A nanobody against a ubiquitin-like domain, change by change

We begin with a nanobody whose CDRs and framework lie across the strands and loops of a ubiquitin-like domain-containing protein from Blenniiformes. Nothing here was tested in an assay; structures and effects on binding are all model predictions.

The target sequence is LGKYIVIVYGVNKEKMTIDVCDAENELKKVTLNQLKQKIARRLPGNGESAMTDMKLIFAGERLEGDKPLSEYGLVHRSTIQLVMTLDGGLTT

The starting nanobody is QVQLQESGGGLVQAGGSLRLSCAASGSISKYLVMGWYRQAPGKQREFVAISLRRQTAYAGSVKGRFTISRDNAKNTVYLQMNSLEPEDTAVYYCNVFEGRDLYWGQGTQVTVSA

Modelled complex:
Amino acid sequence: LGKYIVIVYGVNKEKMTIDVCDAENELKKVTLNQLKQKIARRLPGNGESAMTDMKLIFAGERLEGDKPLSEYGLVHRSTIQLVMTLDGGLTT
Amino acid sequence: QVQLQESGGGLVQAGGSLRLSCAASGSISKYLVMGWYRQAPGKQREFVAISLRRQTAYAGSVKGRFTISRDNAKNTVYLQMNSLEPEDTAVYYCNVFEGRDLYWGQGTQVTVSA
């Protein structure tokens, strides 16, 4: 209790619960790259490689940049989809 | 509360084409994200393609050969698979990320013979 989390869906049916911070107002301090680092620690392989292939999707949009999580509208128990593109990239 | 209906799989020779479809129904929000994954025997499920509202993405192994598209009015996603190779043989799953939940289809078999 007291931990603020996001829920991350990867390629399997199981989901990851990622501890983000201890207070909701600290979502103004935790950045997207810090969240990606937390997720990467739960993945097999090289953390740097995972960071470059990792795309996070929230509310139908890819999260871009390196802003505090609150600026993307993330709150306690927000759900995120993880996509590992492995050199495929996104097309606009 | 979201239902997925996949179709379009089958047996095809190398170099051939198939088109998969996946229709989502039920409690649908504006945040609907649709994609395709695949799983070959003895392997982990892997990403193939995903359709966001304004972007698409592909795994490197299929880029240039596969095309994802969608019909938002029908909440349906398609996967056009061209230049198929035996290594593309797998069960293909669509998934839908709707709001707070990820839903998976039951899968459709694609078999590519040499």

We number sequentially along each chain, without an antibody scheme. In CDR2, the binder's Leu52 rests on target Ile57 and Arg62, while its Arg53 and Arg54 form salt bridges with target Glu61. In CDR3, Phe97 lies against target Tyr9 and Thr79 through Gln81. Framework Tyr37 and Trp104 meet target Val11, and Phe47 covers target Val83 and Thr85. Each step changes the binder and is compared with the working design, the best so far.

We first make Leu52Val and Thr56Tyr in CDR2, and predicted affinity is far lower. The model finds no reliable pose. Valine may be too short to reach target Ile57 and Arg62, or tyrosine may crowd the spot where Thr56 made a backbone hydrogen bond with target Thr91.

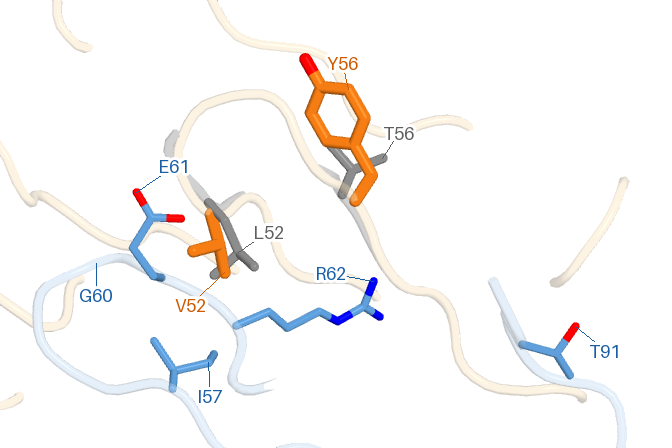
Leu52Val and Thr56Tyr near target Ile57, Arg62 and Thr91, with old side chains gray, new ones orange and target residues blue. Throughout, dashed lines are the polar contacts of just the one model drawn; the text follows the consensus of the predictions, so the two can differ.

Tyr31Ile in CDR1, paired with Thr56Pro, is predicted to be neutral. The two positions lose their contacts with target Ala59 and Thr91, but binder Ile50 now meets target Ile57, and Arg53 bonds backbone to backbone with target Gly60. Gains may offset losses, and we keep the starting design.

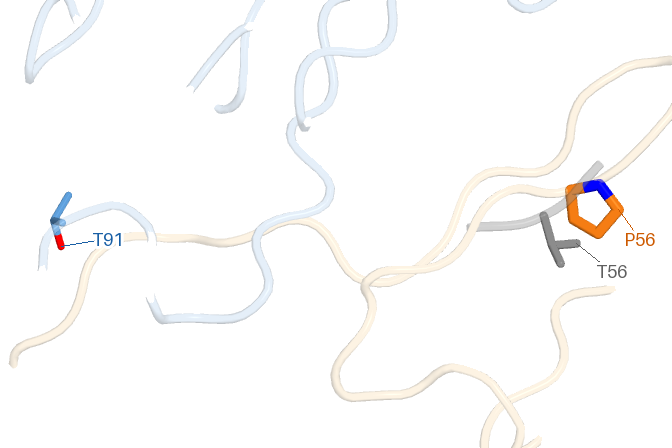
Thr56Pro with target Thr91.

With Asn95His and Phe97Tyr in CDR3, the design ranks far worse. Its placement becomes uncertain. Asn95 only grazed target Gln81 and Phe97 lay snugly beside it, so added bulk at either position could be the problem.

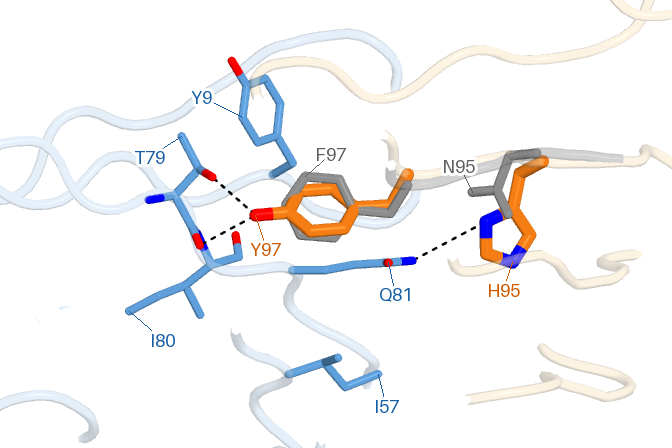
Phe97Tyr and Asn95His with target Tyr9, Thr79 and Gln81.

Next come Leu32Glu, Arg53Ile and Gln55Glu, together predicted to be beneficial. Glu55 trades a hydrogen bond to target Glu64 for packing and a salt bridge with target Arg62, though Glu64's like charge stays close. Ile53 gives up the Glu61 salt bridge and settles on target Gly60, with a backbone hydrogen bond. Glu32 brushes target Ala59 and Gly60, and binder Tyr37 gains a bond to target Gln81. Better charge matching is plausible, but we cannot divide the credit. This becomes the working design.

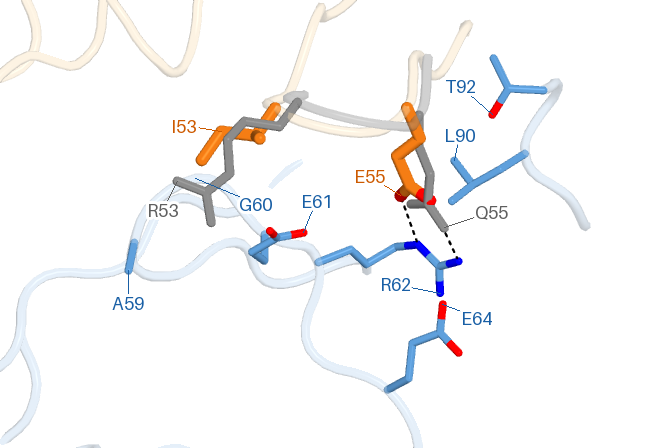
Gln55Glu and Arg53Ile with target Gly60, Glu61, Arg62 and Glu64.

Ile50Val, Leu52Ile and Ile53Gly are predicted to be very harmful. No dependable pose emerges. Reshaping the side chains over target Ile57 and removing the one on target Gly60 may spoil CDR2's fit, and glycine may loosen the loop.

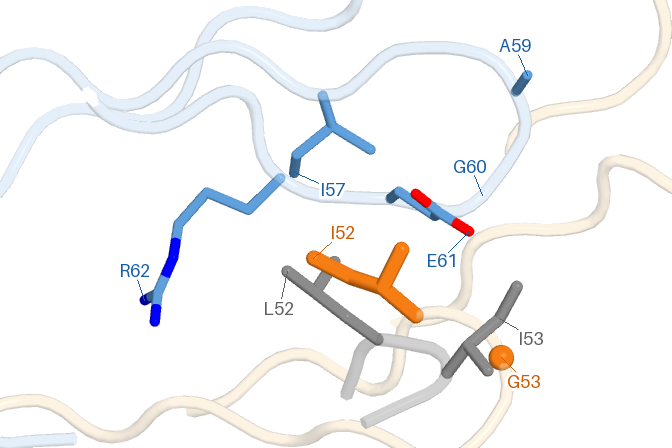
Leu52Ile and Ile53Gly with target Ile57, Gly60 and Arg62.

Combine Leu52Glu with Asp101Met, and the nanobody is predicted to bind much worse. The model cannot place it with confidence. Asp101 hardly reached target Tyr9, so the likelier cause is a charge pressed against the hydrophobic target Ile57, even with Arg62 nearby.

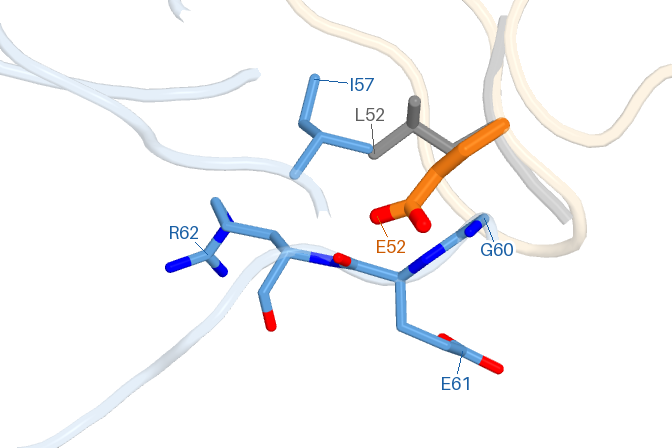
Leu52Glu, overlaid on the earlier design's pose, with target Ile57 and Arg62.

Predicted affinity is also far lower for Ile50Val, Ile53Val and Phe97Glu. Again the pose is unresolved. The valines trim CDR2, while glutamate replaces the ring against target Tyr9 and Thr79 with a charge that is probably costly to bury.

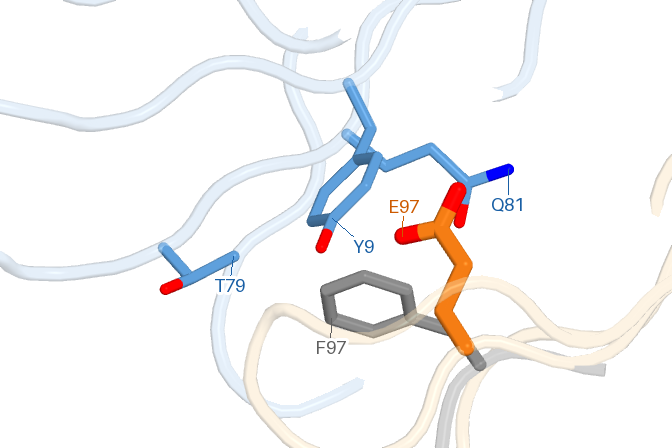
Phe97Glu, overlaid on the earlier design's pose, with target Tyr9, Thr79 and Gln81.

Phe97Tyr returns, now with Asp101Tyr, and the pair ranks worse. Tyr97 keeps the packing on target Tyr9 and Thr79 and adds hydrogen bonds to Thr79, while position 101 still only skims Tyr9. These contacts do not explain the decline; extra hydrogen bonds need not mean a better design.

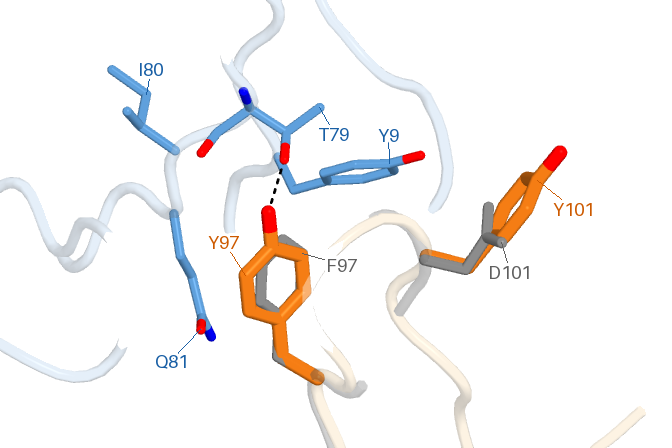
Phe97Tyr and Asp101Tyr with target Tyr9, Thr79 and Gln81.

Ile53Leu with Thr56Gly is predicted to be strongly deleterious. Leu53 holds on to target Gly60 and also touches Glu61, and position 56 has no stable contact before or after. Yet binder Phe47, Arg54 and Glu55 lose packing on target Thr85, Glu61 and Arg62, respectively. Perhaps the loop shifts or grows more flexible.

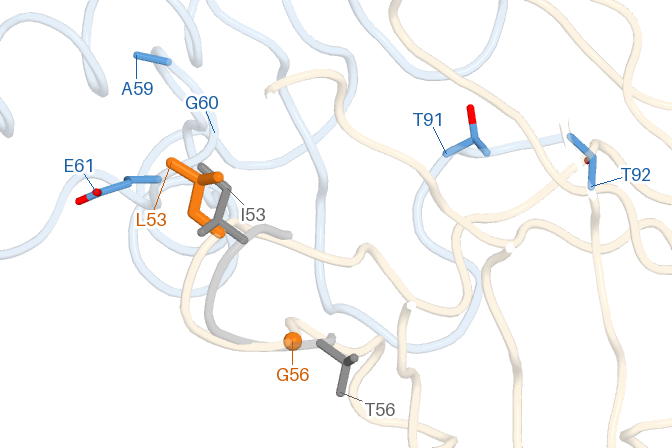
Ile53Leu and Thr56Gly with target Gly60, Glu61 and Thr91.

After Leu52Pro, Tyr58Arg and Asn95Trp, the design ranks far worse. It has no convincing pose. Proline removes the leucine from target Ile57 and constrains the backbone, while the other changes put charge near target Thr85 and bulk near Gln81. Any could be responsible.

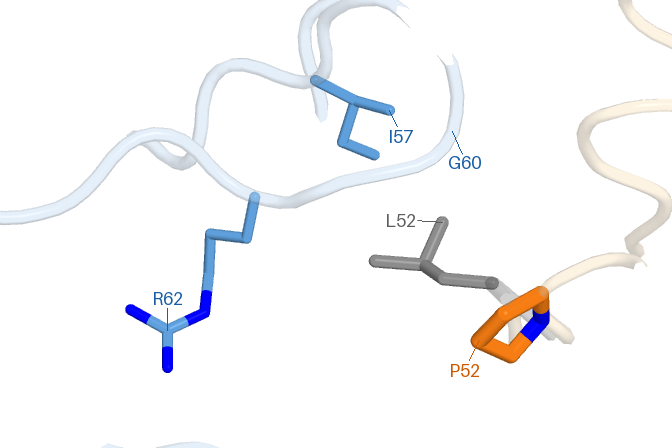
Leu52Pro, overlaid on the earlier design's pose, with target Ile57, Gly60 and Arg62.

Ile53Asn and Phe97Gln are predicted to bind much worse as a pair. The docking is uncertain. Polar amides replace nonpolar groups on target Gly60 and Tyr9, which probably weakens packing in both loops.

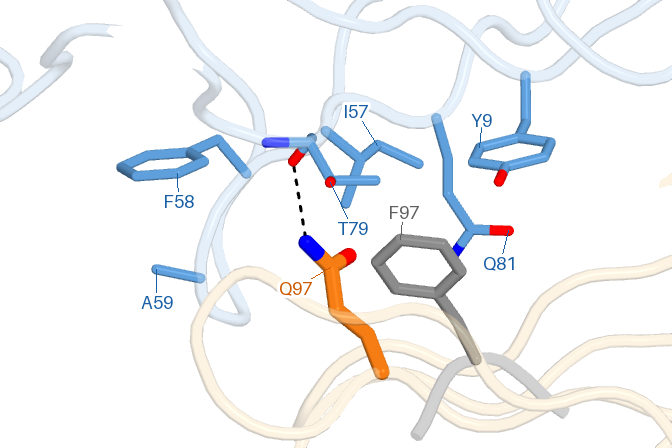
Phe97Gln with target Tyr9, Thr79 and Gln81.

For Glu55Ile with Tyr58His, predicted affinity is far lower. No clear pose survives. Tyr58 made only glancing contact with target Thr85 and Asp87, so suspicion falls on isoleucine, which cannot form a salt bridge with target Arg62.

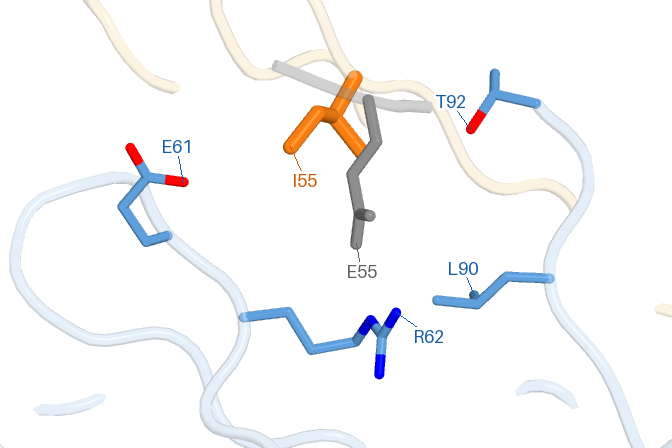
Glu55Ile, overlaid on the earlier design's pose, with target Glu61 and Arg62.

We try Arg54Leu and Phe97Thr, which are predicted to be very harmful. The model settles on no pose. Leucine cannot pair with the charge of target Glu61, and threonine offers target Tyr9 far less surface than a ring; either loss might suffice.

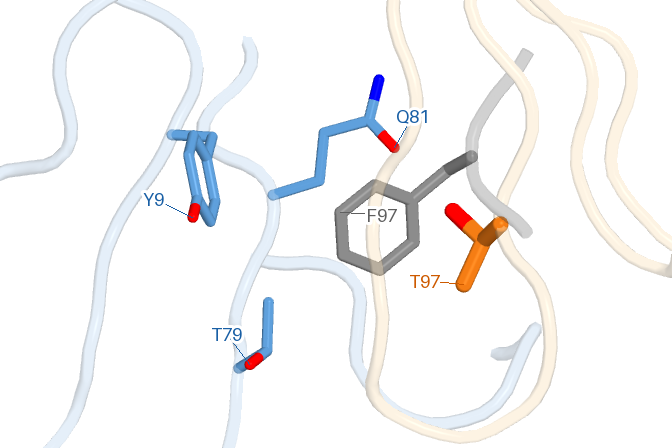
Phe97Thr with target Tyr9, Thr79 and Gln81.

The combination of Glu55Lys and Leu102Met ranks far worse. Lys55 leaves target Arg62 for a salt bridge with Glu64, and Met102 keeps target Tyr9 while reaching Gln81. Meanwhile, binder Tyr37 loses its bond to target Gln81, Arg54 its packing on target Glu61, and framework Gly60 its backbone bond to target Thr85. The new salt bridge apparently cannot compensate.

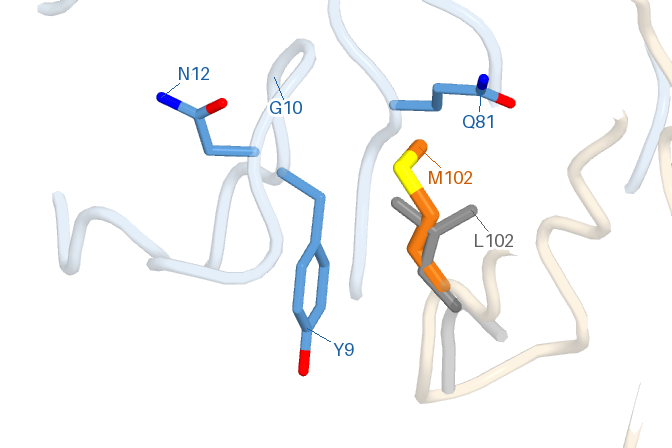
Leu102Met with target Tyr9 and Gln81.

Val33Ser in CDR1 and Leu102Pro in CDR3 are predicted to be helpful. Valine lay against target Gly60, whereas serine hydrogen-bonds to target Gln81, as binder Asn95 now does too. Proline retains the contact with target Tyr9, and Glu32 closes onto target Ala59, although Phe97 slips off target Thr79. A small polar partner may suit Gln81, and proline may stiffen CDR3. We carry both forward.

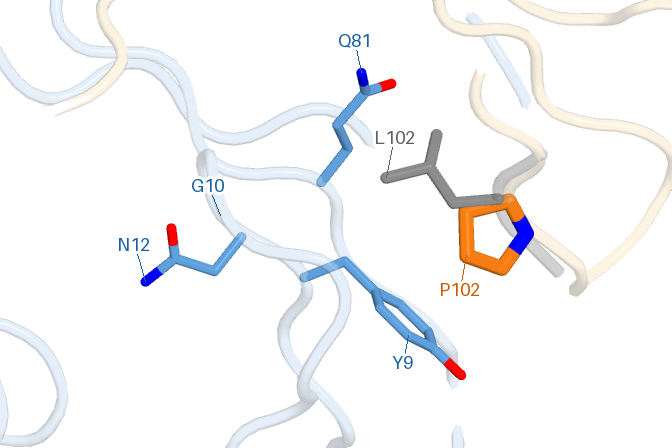
Leu102Pro with target Tyr9 and Gln81.

Leu52Asp, Ala59Asp and Phe97His are predicted to be severely deleterious. The pose is no longer trustworthy. Aspartates arrive at target Ile57 and near Thr85, and a more polar ring faces target Tyr9 and Gln81. Lost hydrophobic packing is a reasonable explanation.

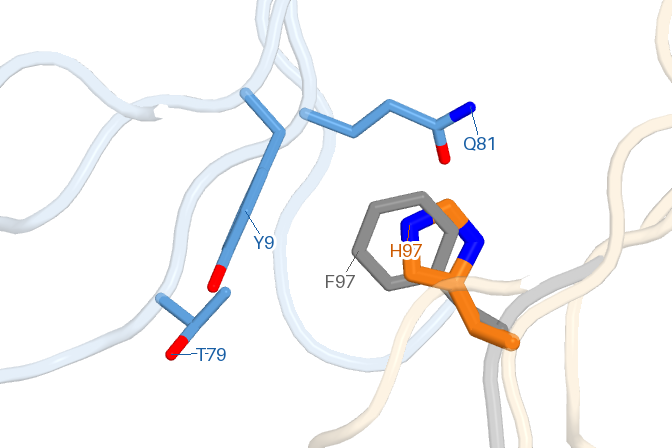
Phe97His, overlaid on the earlier design's pose, with target Tyr9, Thr79 and Gln81.

With Ala57Ile in CDR2 and Glu98Asp in CDR3, predicted affinity is higher. The binder's new Ile57 reaches target Arg62, where alanine had no lasting contact; position 98 has none either way. Binder Glu32 gains a bond to the backbone of target Gly60 and Phe97 regains target Thr79, while Tyr37 and Asn95 let go of target Gln81. Added packing on the arginine is a likely contributor, though untested alone. Both changes join the working design.

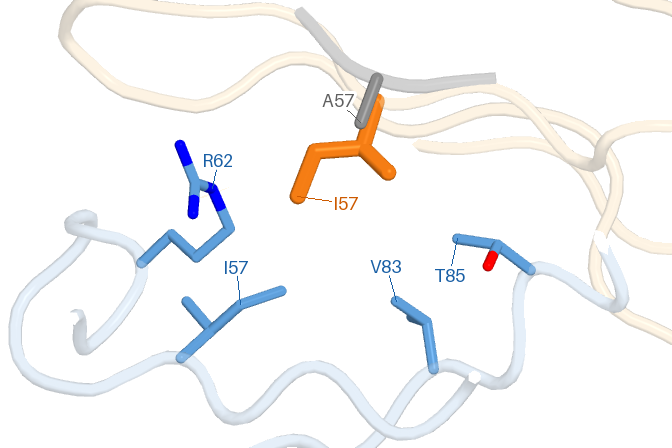
Ala57Ile with target Ile57, Arg62, Val83 and Thr85.

Ser29Thr and Tyr58Phe are predicted to be harmless, with no real gain. Position 29 stays off the target, and the ring at 58 still only grazes target Thr85, now along with Asp87. Its hydroxyl seems dispensable, and the working design stands.

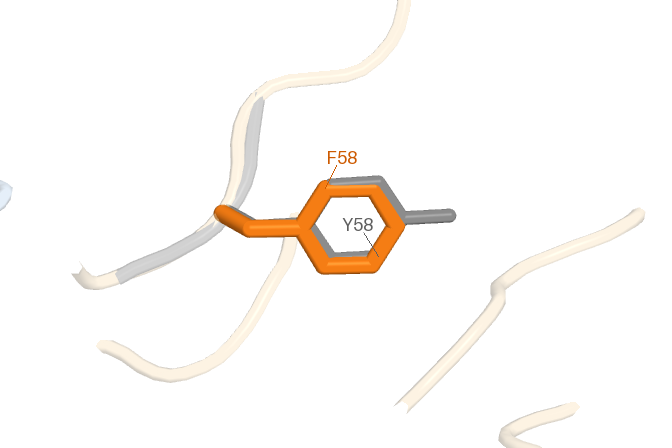
Tyr58Phe, with no target residue close enough to be drawn.

Given Ser33Tyr and Glu55Arg, the nanobody is predicted to bind far worse. It has no credible pose. A large ring replaces the serine bonded to target Gln81, and a positive charge replaces the partner of target Arg62, so crowding and repulsion are both plausible.

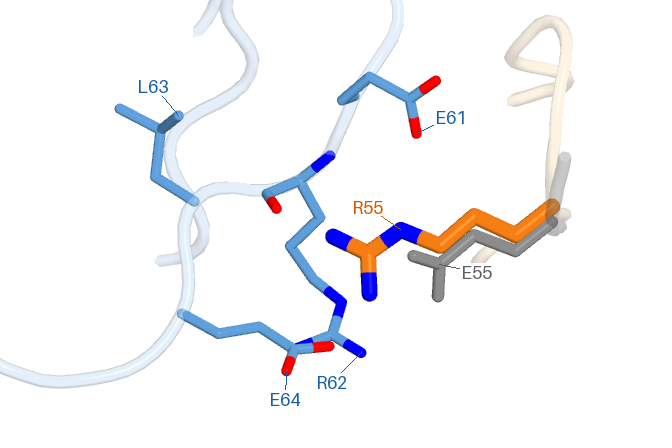
Glu55Arg, overlaid on the earlier design's pose, with target Glu61, Arg62 and Glu64.

The best design overall carries Leu32Glu, Val33Ser, Arg53Ile, Gln55Glu, Ala57Ile, Glu98Asp and Leu102Pro. It ranks far better than the start, and its predicted interface is confident.

Its sequence is QVQLQESGGGLVQAGGSLRLSCAASGSISKYESMGWYRQAPGKQREFVAISLIRETIYAGSVKGRFTISRDNAKNTVYLQMNSLEPEDTAVYYCNVFDGRDPYWGQGTQVTVSA

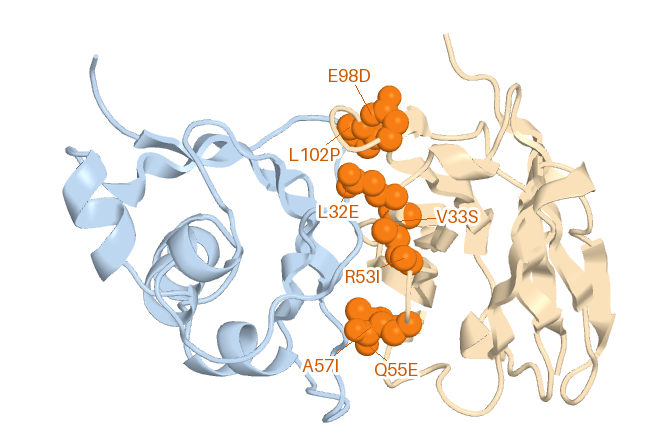
The whole final complex, with the target pale blue, the binder pale orange and side chains that differ from the start as orange spheres.

So what does this target want? Since changes always came in groups, we read patterns rather than single effects. The predictions favor a CDR2 that fits the target's stretch from Ile57 to Arg62: leucine at binder position 52, isoleucines at 50, 53 and 57, Arg54 opposite target Glu61, and Glu55 opposite target Arg62. In CDR1 they favor Glu32 by the backbone of target Gly60 and a small polar Ser33 for target Gln81. CDR3 does best with Phe97 on target Thr79 and Gln81 and Pro102 on target Tyr9. Framework Tyr37, Phe47 and Trp104, never varied, cover target Val11, Val83 and Thr85.

The predictions argue against replacing Leu52 or Phe97, even with close relatives, against removing the charge at 54 or removing or reversing it at 55, and against bulk at 33 and 95 near target Gln81. Every variant that did so ranked worse, including some that gained a hydrogen bond or a new salt bridge.